Student: The target is a response regulator from Bacteroidota, with this sequence: MNDNHLSVILADDDKDDCLLFKEALEELSLPTQLVTVYHGEQLMQLLNKESPLPDVLFLDLNMPRKNGFECLVEIKSSEKLKQLPVIIFSTSLEPEIVNKLHQDGAYLYIRKPNKFEQLTKLLYLALTAVAEDNSVQPSKENFVLTGNIK

The starting design is a 66-residue minibinder: QPETEAERAARLERVRLKAALKRARRYKATGDEDDKEKYMRYYGWMEDPEVKAEFLREYAEIEAAQ

The two are predicted to dock like this:
């Protein structure tokens, strides 16, 4: 893609989460274009269209019709779609869930933060990581994005 | 006419408040833990102490309703 915007999809069934995510993106100095979808079937329809893939997908786990776990597996099983970096955007940090999503090929895992300023920081870090190099899945130790810089 | 930063901040505070109260009411009615997580998170995202106080007052009314 030769425009100056990162193409972002958010899949999240909560319209308030989607609106506030959009507002957090708009606070960043990074030019982005956001498309939101509200359930997994809508997501898969969008991704399967004959159009360029987005640069990144932020994927909520709890969606109706086709949940985020099912979407991730389907994406990573597709020759067309498997190169798409998928960032899990979830309320949970249960180790077994985090482990499974890493094994299934998710690029990063973000726990939805309790502070809006932390949301903008995490989005900035995630988008810069995607823009710089997303060809290799981060190691398990770096999979959960915490905003902690060492 | 473009929105000023102050107008945007006030609008976003209203969005957070409305979203939090909607989810708190749904949680009271259904017990859905996803709604509880959401209203607590939206409350945490409010930055204006007066908006937070408004949520707490309305929340007390929600809890008092049977």
């Amino acid at each position: 893609m030769n425009d100056n915007h990162l193409s972002v999809i958010l899949a999240d069934d909560d319209k308030d989460d989607c609106l506030l995510f959009k507002e957090a993106l708009e606070e960043l100095s990074l030019p982005t274009q956001l498309v939101t979808v509200y359930h997994g079937e809508q997501l898969m329809q969008l991704l399967n269209k004959e159009s360029p893939l987005p640069d990144v997908l932020f994927l909520d786990l709890n969606m109706p019709r086709k949940n985020g776990f099912e979407c991730l597996v389907e994406i990573k099983s597709s020759e067309k779609l498997k190169q798409l970096p998928v960032i899990i955007f979830s309320t949970s940090l249960e180790p077994e869930i985090v482990n499974k999503l890493h094994q299934d090929g998710a690029y990063l895992y973000i726990r939805k933060p309790n502070k809006f300023e932390q949301l903008t920081k995490l989005l900035y870090l995630a988008l810069t990581a995607v823009a710089e190099d997303n060809s290799v899945q981060p190691s398990k130790e770096n999979f959960v994005l915490t905003g902690n810089i060492k | 006419q473009p929105e000023t930063e102050a107008e945007r901040a006030a609008r976003l505070e209203r969005v957070r408040l409305k979203a939090a109260l909607k989810r708190a009411r749904r949680y009271k009615a259904t017990g859905d833990e996803d709604d509880k997580e959401k209203y607590m998170r939206y409350y945490g995202w409010m930055e204006d102490p007066e908006v937070k106080a408004e949520f707490l007052r309305e929340y007390a009314e929600i809890e008092a309703a049977q």

Where do they meet?

Tutor: The target offers an acidic stretch (D14, D16, D17, E23, E26, E27), a hydrophobic patch (L19, L20, F116, L119), and loop residues T91 and K112 through K115. The binder covers this site mainly with its first two helices. Every structure and binding effect here is a computer prediction, not a measurement.

Student: Call the best design so far the parent, and compare each mutant with it. What happens to binding if we go with E47R?

Tutor: It is predicted to get much weaker. In a binder loop, E47 only grazes target F116. Arginine rests against F116 and forms salt bridges with target E27 and E117, but binder V15 loses target L20 and binder W45 loses target N114. The new pairings may come at the expense of existing packing.

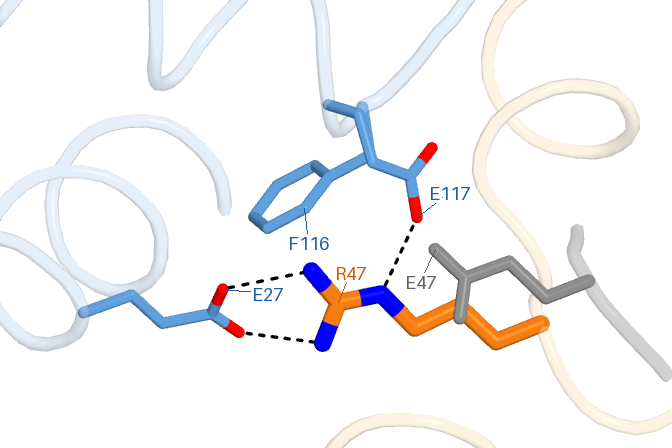
E47R near target E27, F116 and E117, with the old side chain gray, the new one orange and target residues blue. Dashes in these pictures mark polar contacts in a single prediction; the description keeps to bonds found in a majority of the models.

Student: What verdict would you give R8Y?

Tutor: Unfavourable; predicted binding drops sharply. R8, in the binder's first helix, pairs with target E23 and E27 and hydrogen-bonds to the E23 backbone. The tyrosine mutant cannot be placed reliably, which suggests these acids need a positive partner.

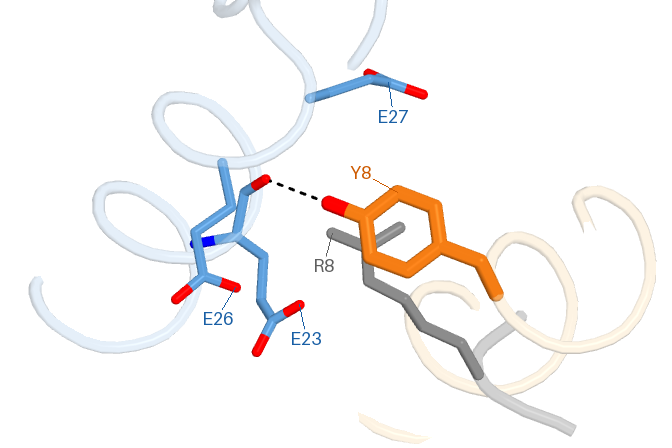
R8Y with target E23, E26 and E27.

Student: R23K: keep or toss, binding-wise?

Tutor: Keep; modelled binding improves, and this becomes the parent. On the first helix, arginine pairs with target D14 alone, while lysine engages both D14 and D16. Binder R8 also gains a salt bridge to target E26. Lysine seems to fit the neighbouring aspartates better.

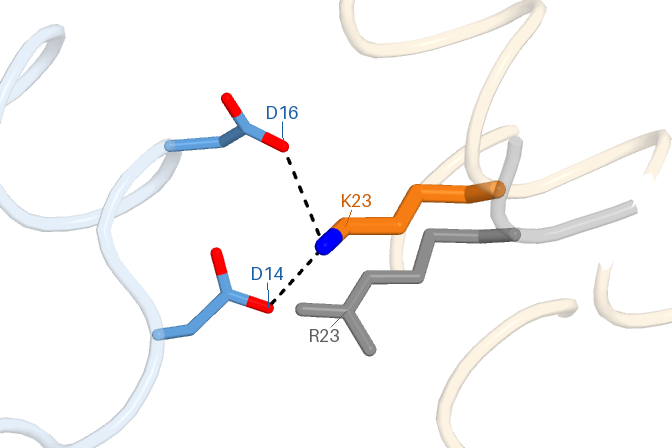
R23K with target D14 and D16.

Student: What happens with the same swap at another position, R11K?

Tutor: Predicted binding gets weaker. The first helix's R11 forms a salt bridge with target E23, whereas lysine makes no lasting contact. The charge is the same, so the shorter reach is a likely cause.

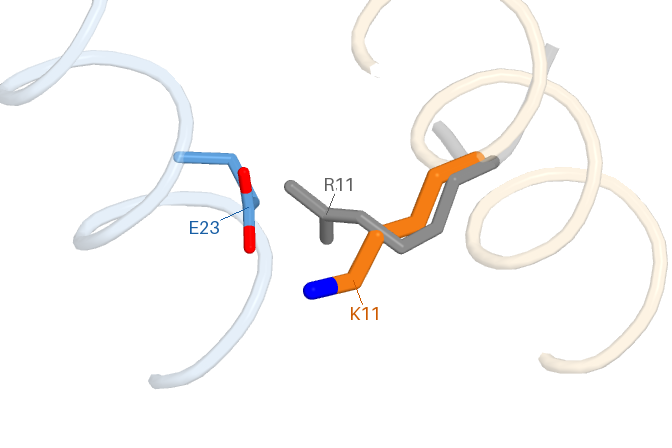
R11K with target E23.

Student: What is your verdict on E37I?

Tutor: Unfavourable; computed binding goes down. Either side chain leans on target T91 from the second helix, so that contact explains little. Binder K23 stops packing against target D16, which may contribute.

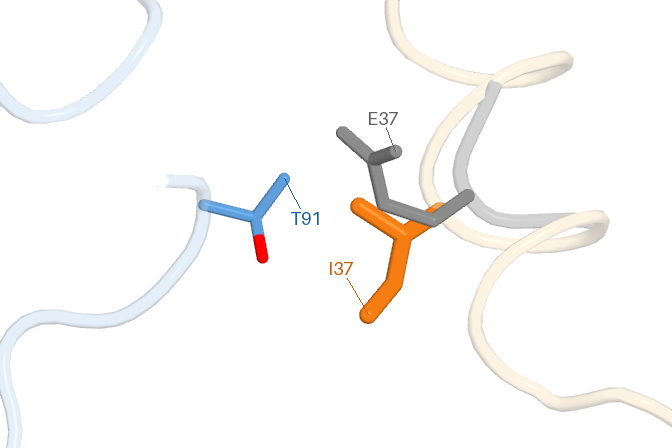
E37I with target T91.

Student: Keep or toss L12Y?

Tutor: Toss; binding is predicted to worsen greatly. The first helix's L12 lies against target E23. Tyrosine also reaches target E27 and hydrogen-bonds to E26, but binder R8 loses its salt bridges to E23 and E26 and its backbone hydrogen bond. The ring probably crowds out the arginine.

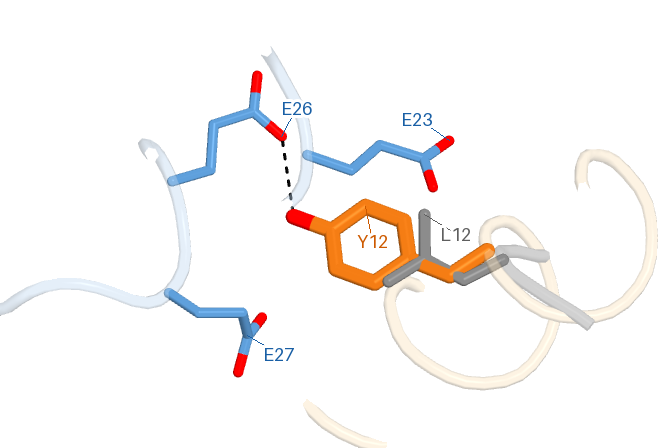
L12Y with target E23, E26 and E27.

Student: What does Y42K do to binding?

Tutor: It gets far weaker in the prediction. From the second helix, Y42 nestles against target D16, D17 and L20 and hydrogen-bonds to D17's side chain and backbone. With lysine, no dependable arrangement emerges. Even beside acids, a positive charge apparently cannot replace the ring and its hydroxyl.

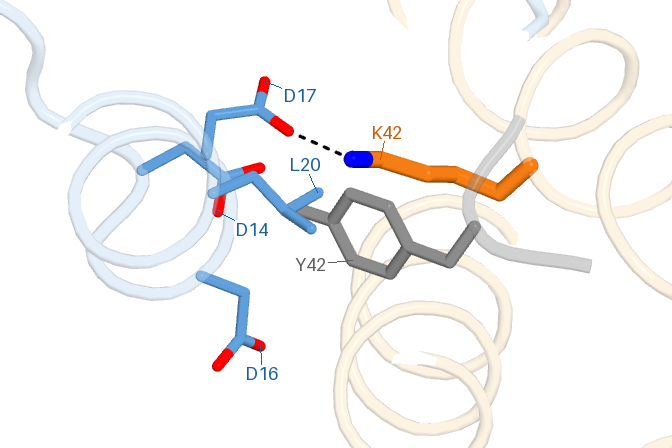
Y42K with target D14, D16, D17 and L20.

Student: How would you judge V15I?

Tutor: Favourable; predicted binding goes up, and the swap joins R23K in the parent. Both side chains touch target L19 and L20 from the first helix. The partners are unchanged, but isoleucine's extra carbon may fill the space against these leucines more snugly.

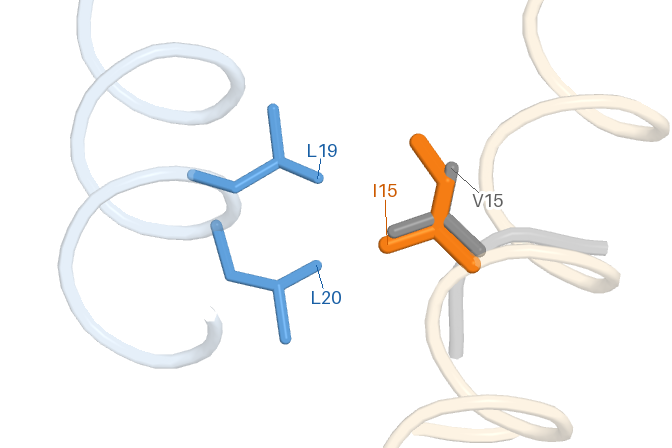
V15I with target L19 and L20.

Student: A19T: keep or toss?

Tutor: Toss; modelled binding is much worse. Alanine and threonine both sit against target D16 from the first helix, so the contacts don't explain it. Threonine's branched side chain may be too bulky here, and it generally suits helices less well.

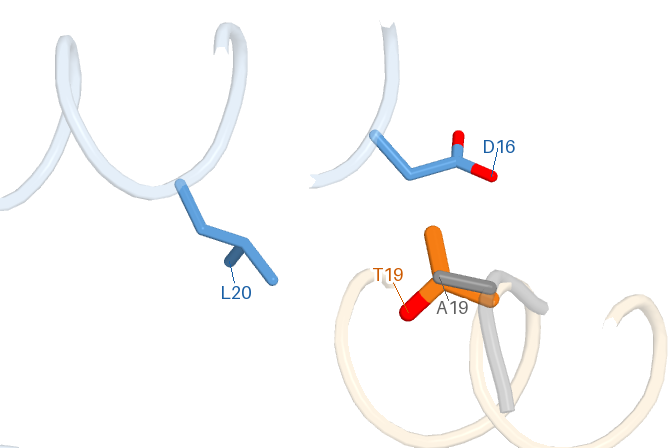
A19T with target D16 and L20.

Student: What happens if we go with G44I?

Tutor: Expected binding weakens a great deal. The second helix's G44 skims target N114 and K115, and isoleucine skims only N114. Binder E37, R41 and Y42 lose their packing against target T91, K112 and D17, respectively. Added bulk may be nudging the helix out of position.

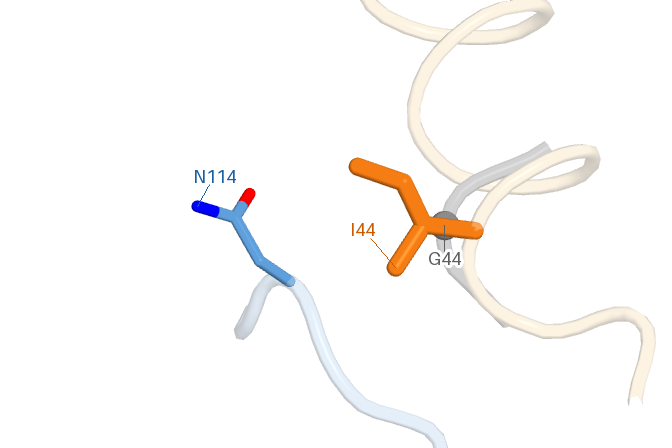
G44I with target N114.

Student: What verdict does W45Y get?

Tutor: Favourable; computed binding rises, so the parent takes this swap too. The second helix's W45 contacts target L20, N114, K115, F116 and L119 and hydrogen-bonds to the P113 backbone. Tyrosine retains all of that except L119, and binder R41 gains contact with P113. A smaller ring that still donates a hydrogen bond may settle more easily against this target loop.

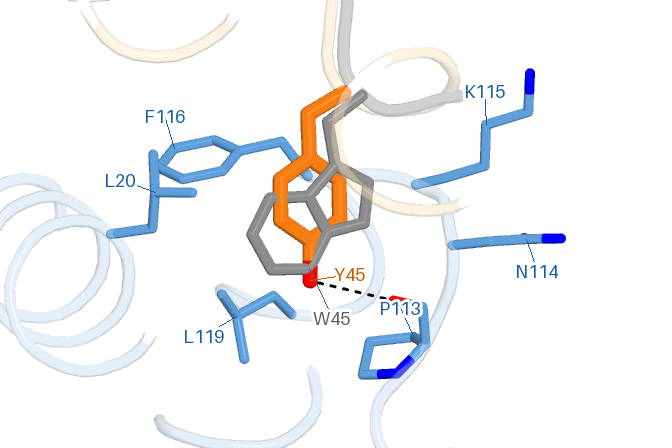
W45Y with target L20, P113, N114, K115, F116 and L119.

Student: Would you keep or toss E50K?

Tutor: Either; predicted binding is about the same, and the parent stays. Neither residue holds a contact with the target from this spot on the third helix, which probably explains why reversing the charge matters so little.

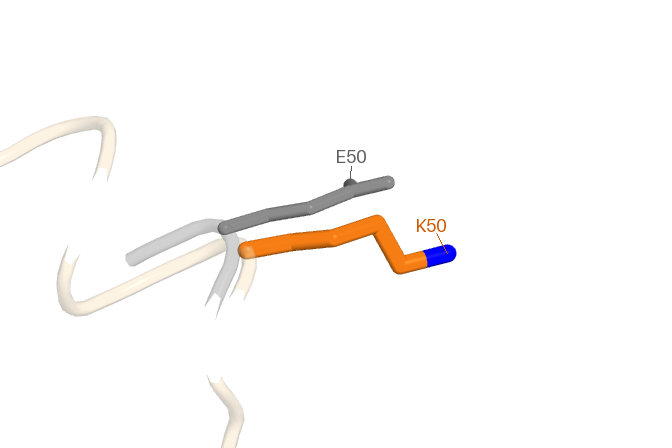
E50K, with no target residue near enough to draw.

Student: What happens to binding with E58L?

Tutor: Nothing really; it is predicted to be roughly unchanged. This third-helix position doesn't engage the target, whether acidic or hydrophobic. The swap is not carried forward.

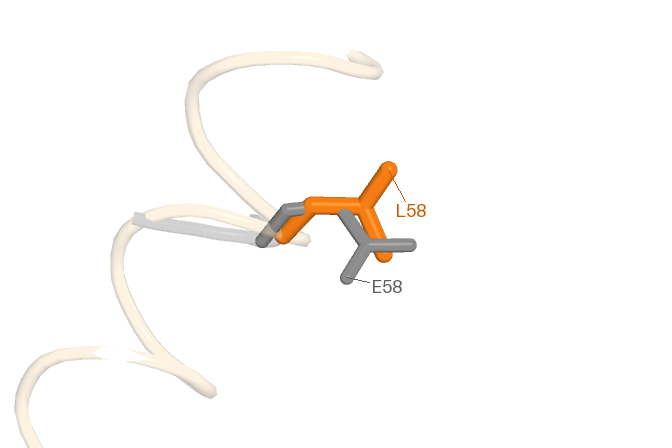
E58L, with no target residue within drawing range.

Student: Your verdict on L21V?

Tutor: Neutral; modelled binding is flat, so the parent keeps leucine. Although the position is on the first helix, among interface residues, neither side chain has a stable partner on the target.

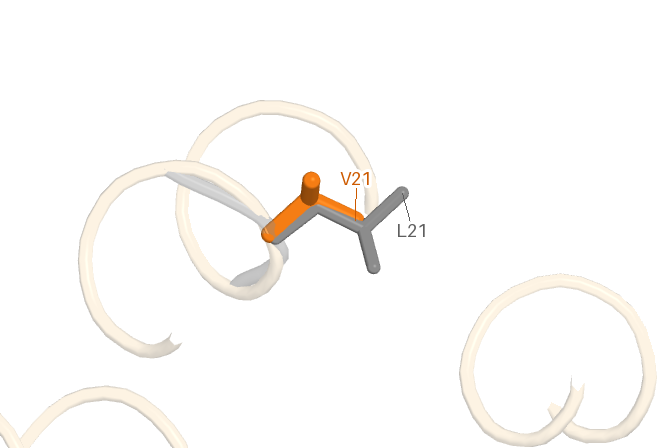
L21V, with no target residue close enough to show.

Student: Y45E: keep or toss?

Tutor: Toss; predicted binding falls steeply. Binder Y45 fits against target L20 and N114 through F116, hydrogen-bonding to the P113 backbone. The glutamate mutant has no trustworthy placement. Trading a ring for a charge beside hydrophobic residues is probably costly.

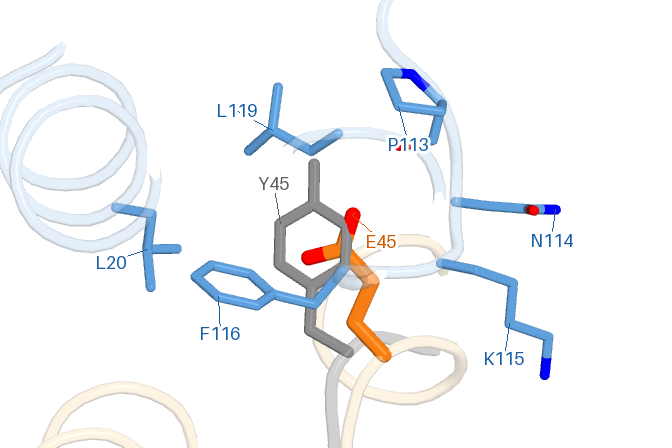
Y45E laid onto the parent's pose, with target L20, P113, N114, K115, F116 and L119.

Student: And what happens with Y45K?

Tutor: Binding is predicted to get far weaker. This mutant's position is also uncertain, so nothing clearly replaces tyrosine's contacts. With tryptophan and tyrosine accommodated and both charges disfavoured, the patch around target L20 and F116 seems to want an aromatic ring.

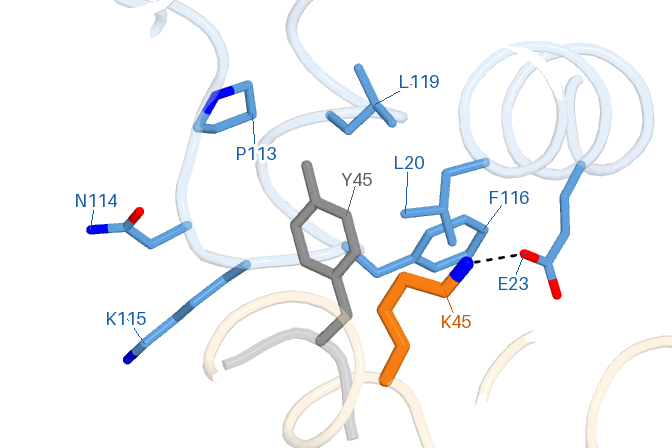
Y45K with target L20, E23, P113, N114, K115, F116 and L119.

Student: How would you rate R41K?

Tutor: Unfavourable; computed binding goes down a long way. The second helix's R41 pairs with target D17 and lies along K112, P113 and N114, despite K112's like charge. Lysine keeps the salt bridge and the nearby like charge, but packs only against P113. Binder K23 and E37 also lose packing against target D16 and T91. Arginine's broad, flat tip probably matters alongside its charge.

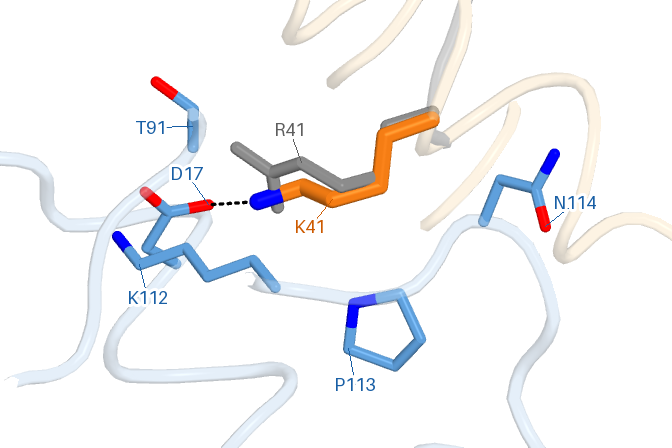
R41K with target D17, T91, K112, P113 and N114.

Student: Keep or toss E5P?

Tutor: Either; expected binding is essentially unaffected, and the parent stands. Neither residue makes a persistent target contact. Proline often disrupts helices, but may be tolerated this near the start of the first one.

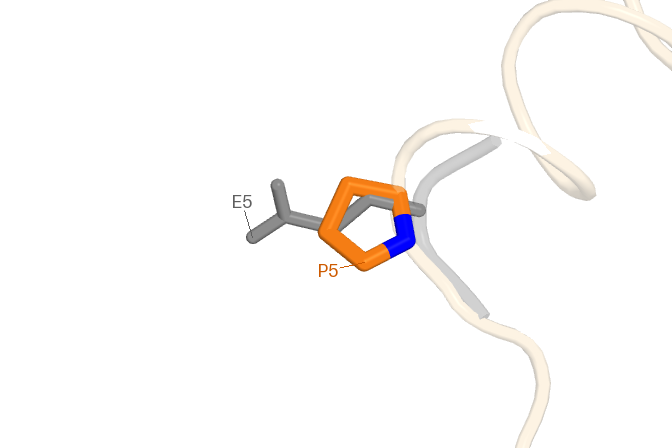
E5P, with no target residue near enough to appear.

Student: What happens if we go with R11I?

Tutor: Predicted binding gets much weaker. The salt bridge to target E23 disappears, and isoleucine finds no partner. Together with the lysine mutant, this suggests the position needs both charge and reach.

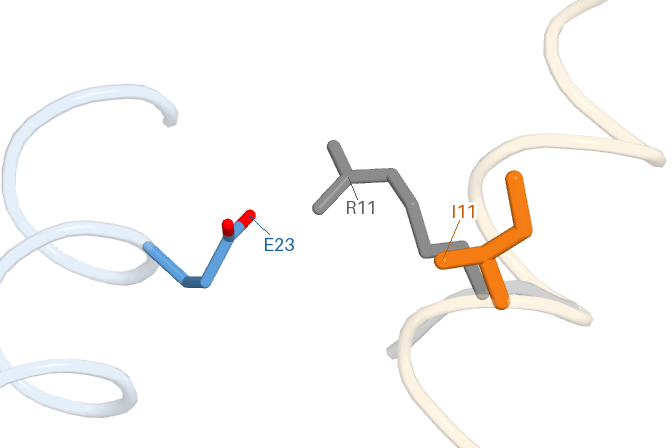
R11I with target E23.

Student: Which design comes out best overall?

Tutor: The one carrying V15I, R23K and W45Y. It is predicted to bind far better than the start, with a confidently modelled interface. Its sequence is: QPETEAERAARLERIRLKAALKKARRYKATGDEDDKEKYMRYYGYMEDPEVKAEFLREYAEIEAAQ

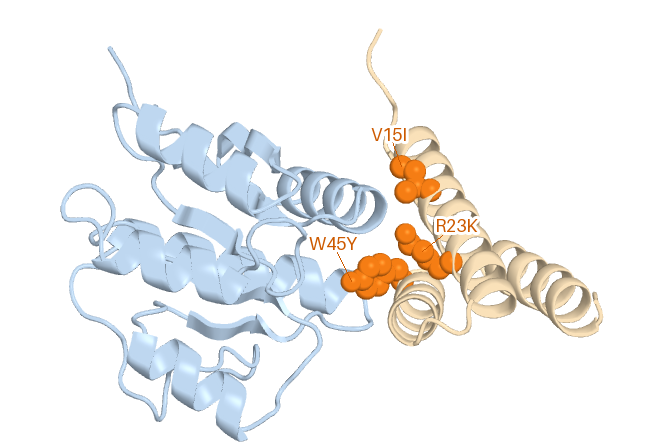
The final complex, with the target pale blue, the binder pale orange and the side chains that differ from the start as orange spheres.

Student: So what does this target want from a binder?

Tutor: The predictions favour positive side chains along its acids, with the particular residue mattering. Binder R8 and R11 serve the target's glutamates around E23, and binder R41 serves target D17 and the nearby loop, while lysine is preferred at binder position 23, facing target D14 and D16. Binder K22 and K38 also form salt bridges, though no swap tests them.

Around target L20, they favour isoleucine at binder position 15 and hydrogen-bonding aromatic rings at 42 and 45, with tyrosine the best of those tried. They also favour keeping binder A19 and G44 small and retaining E37. They disfavour a charge in place of either ring, tyrosine at binder position 12 and arginine at 47, even though those last two add contacts of their own. The swaps at binder positions 5, 21, 50 and 58, off the interface, make little predicted difference.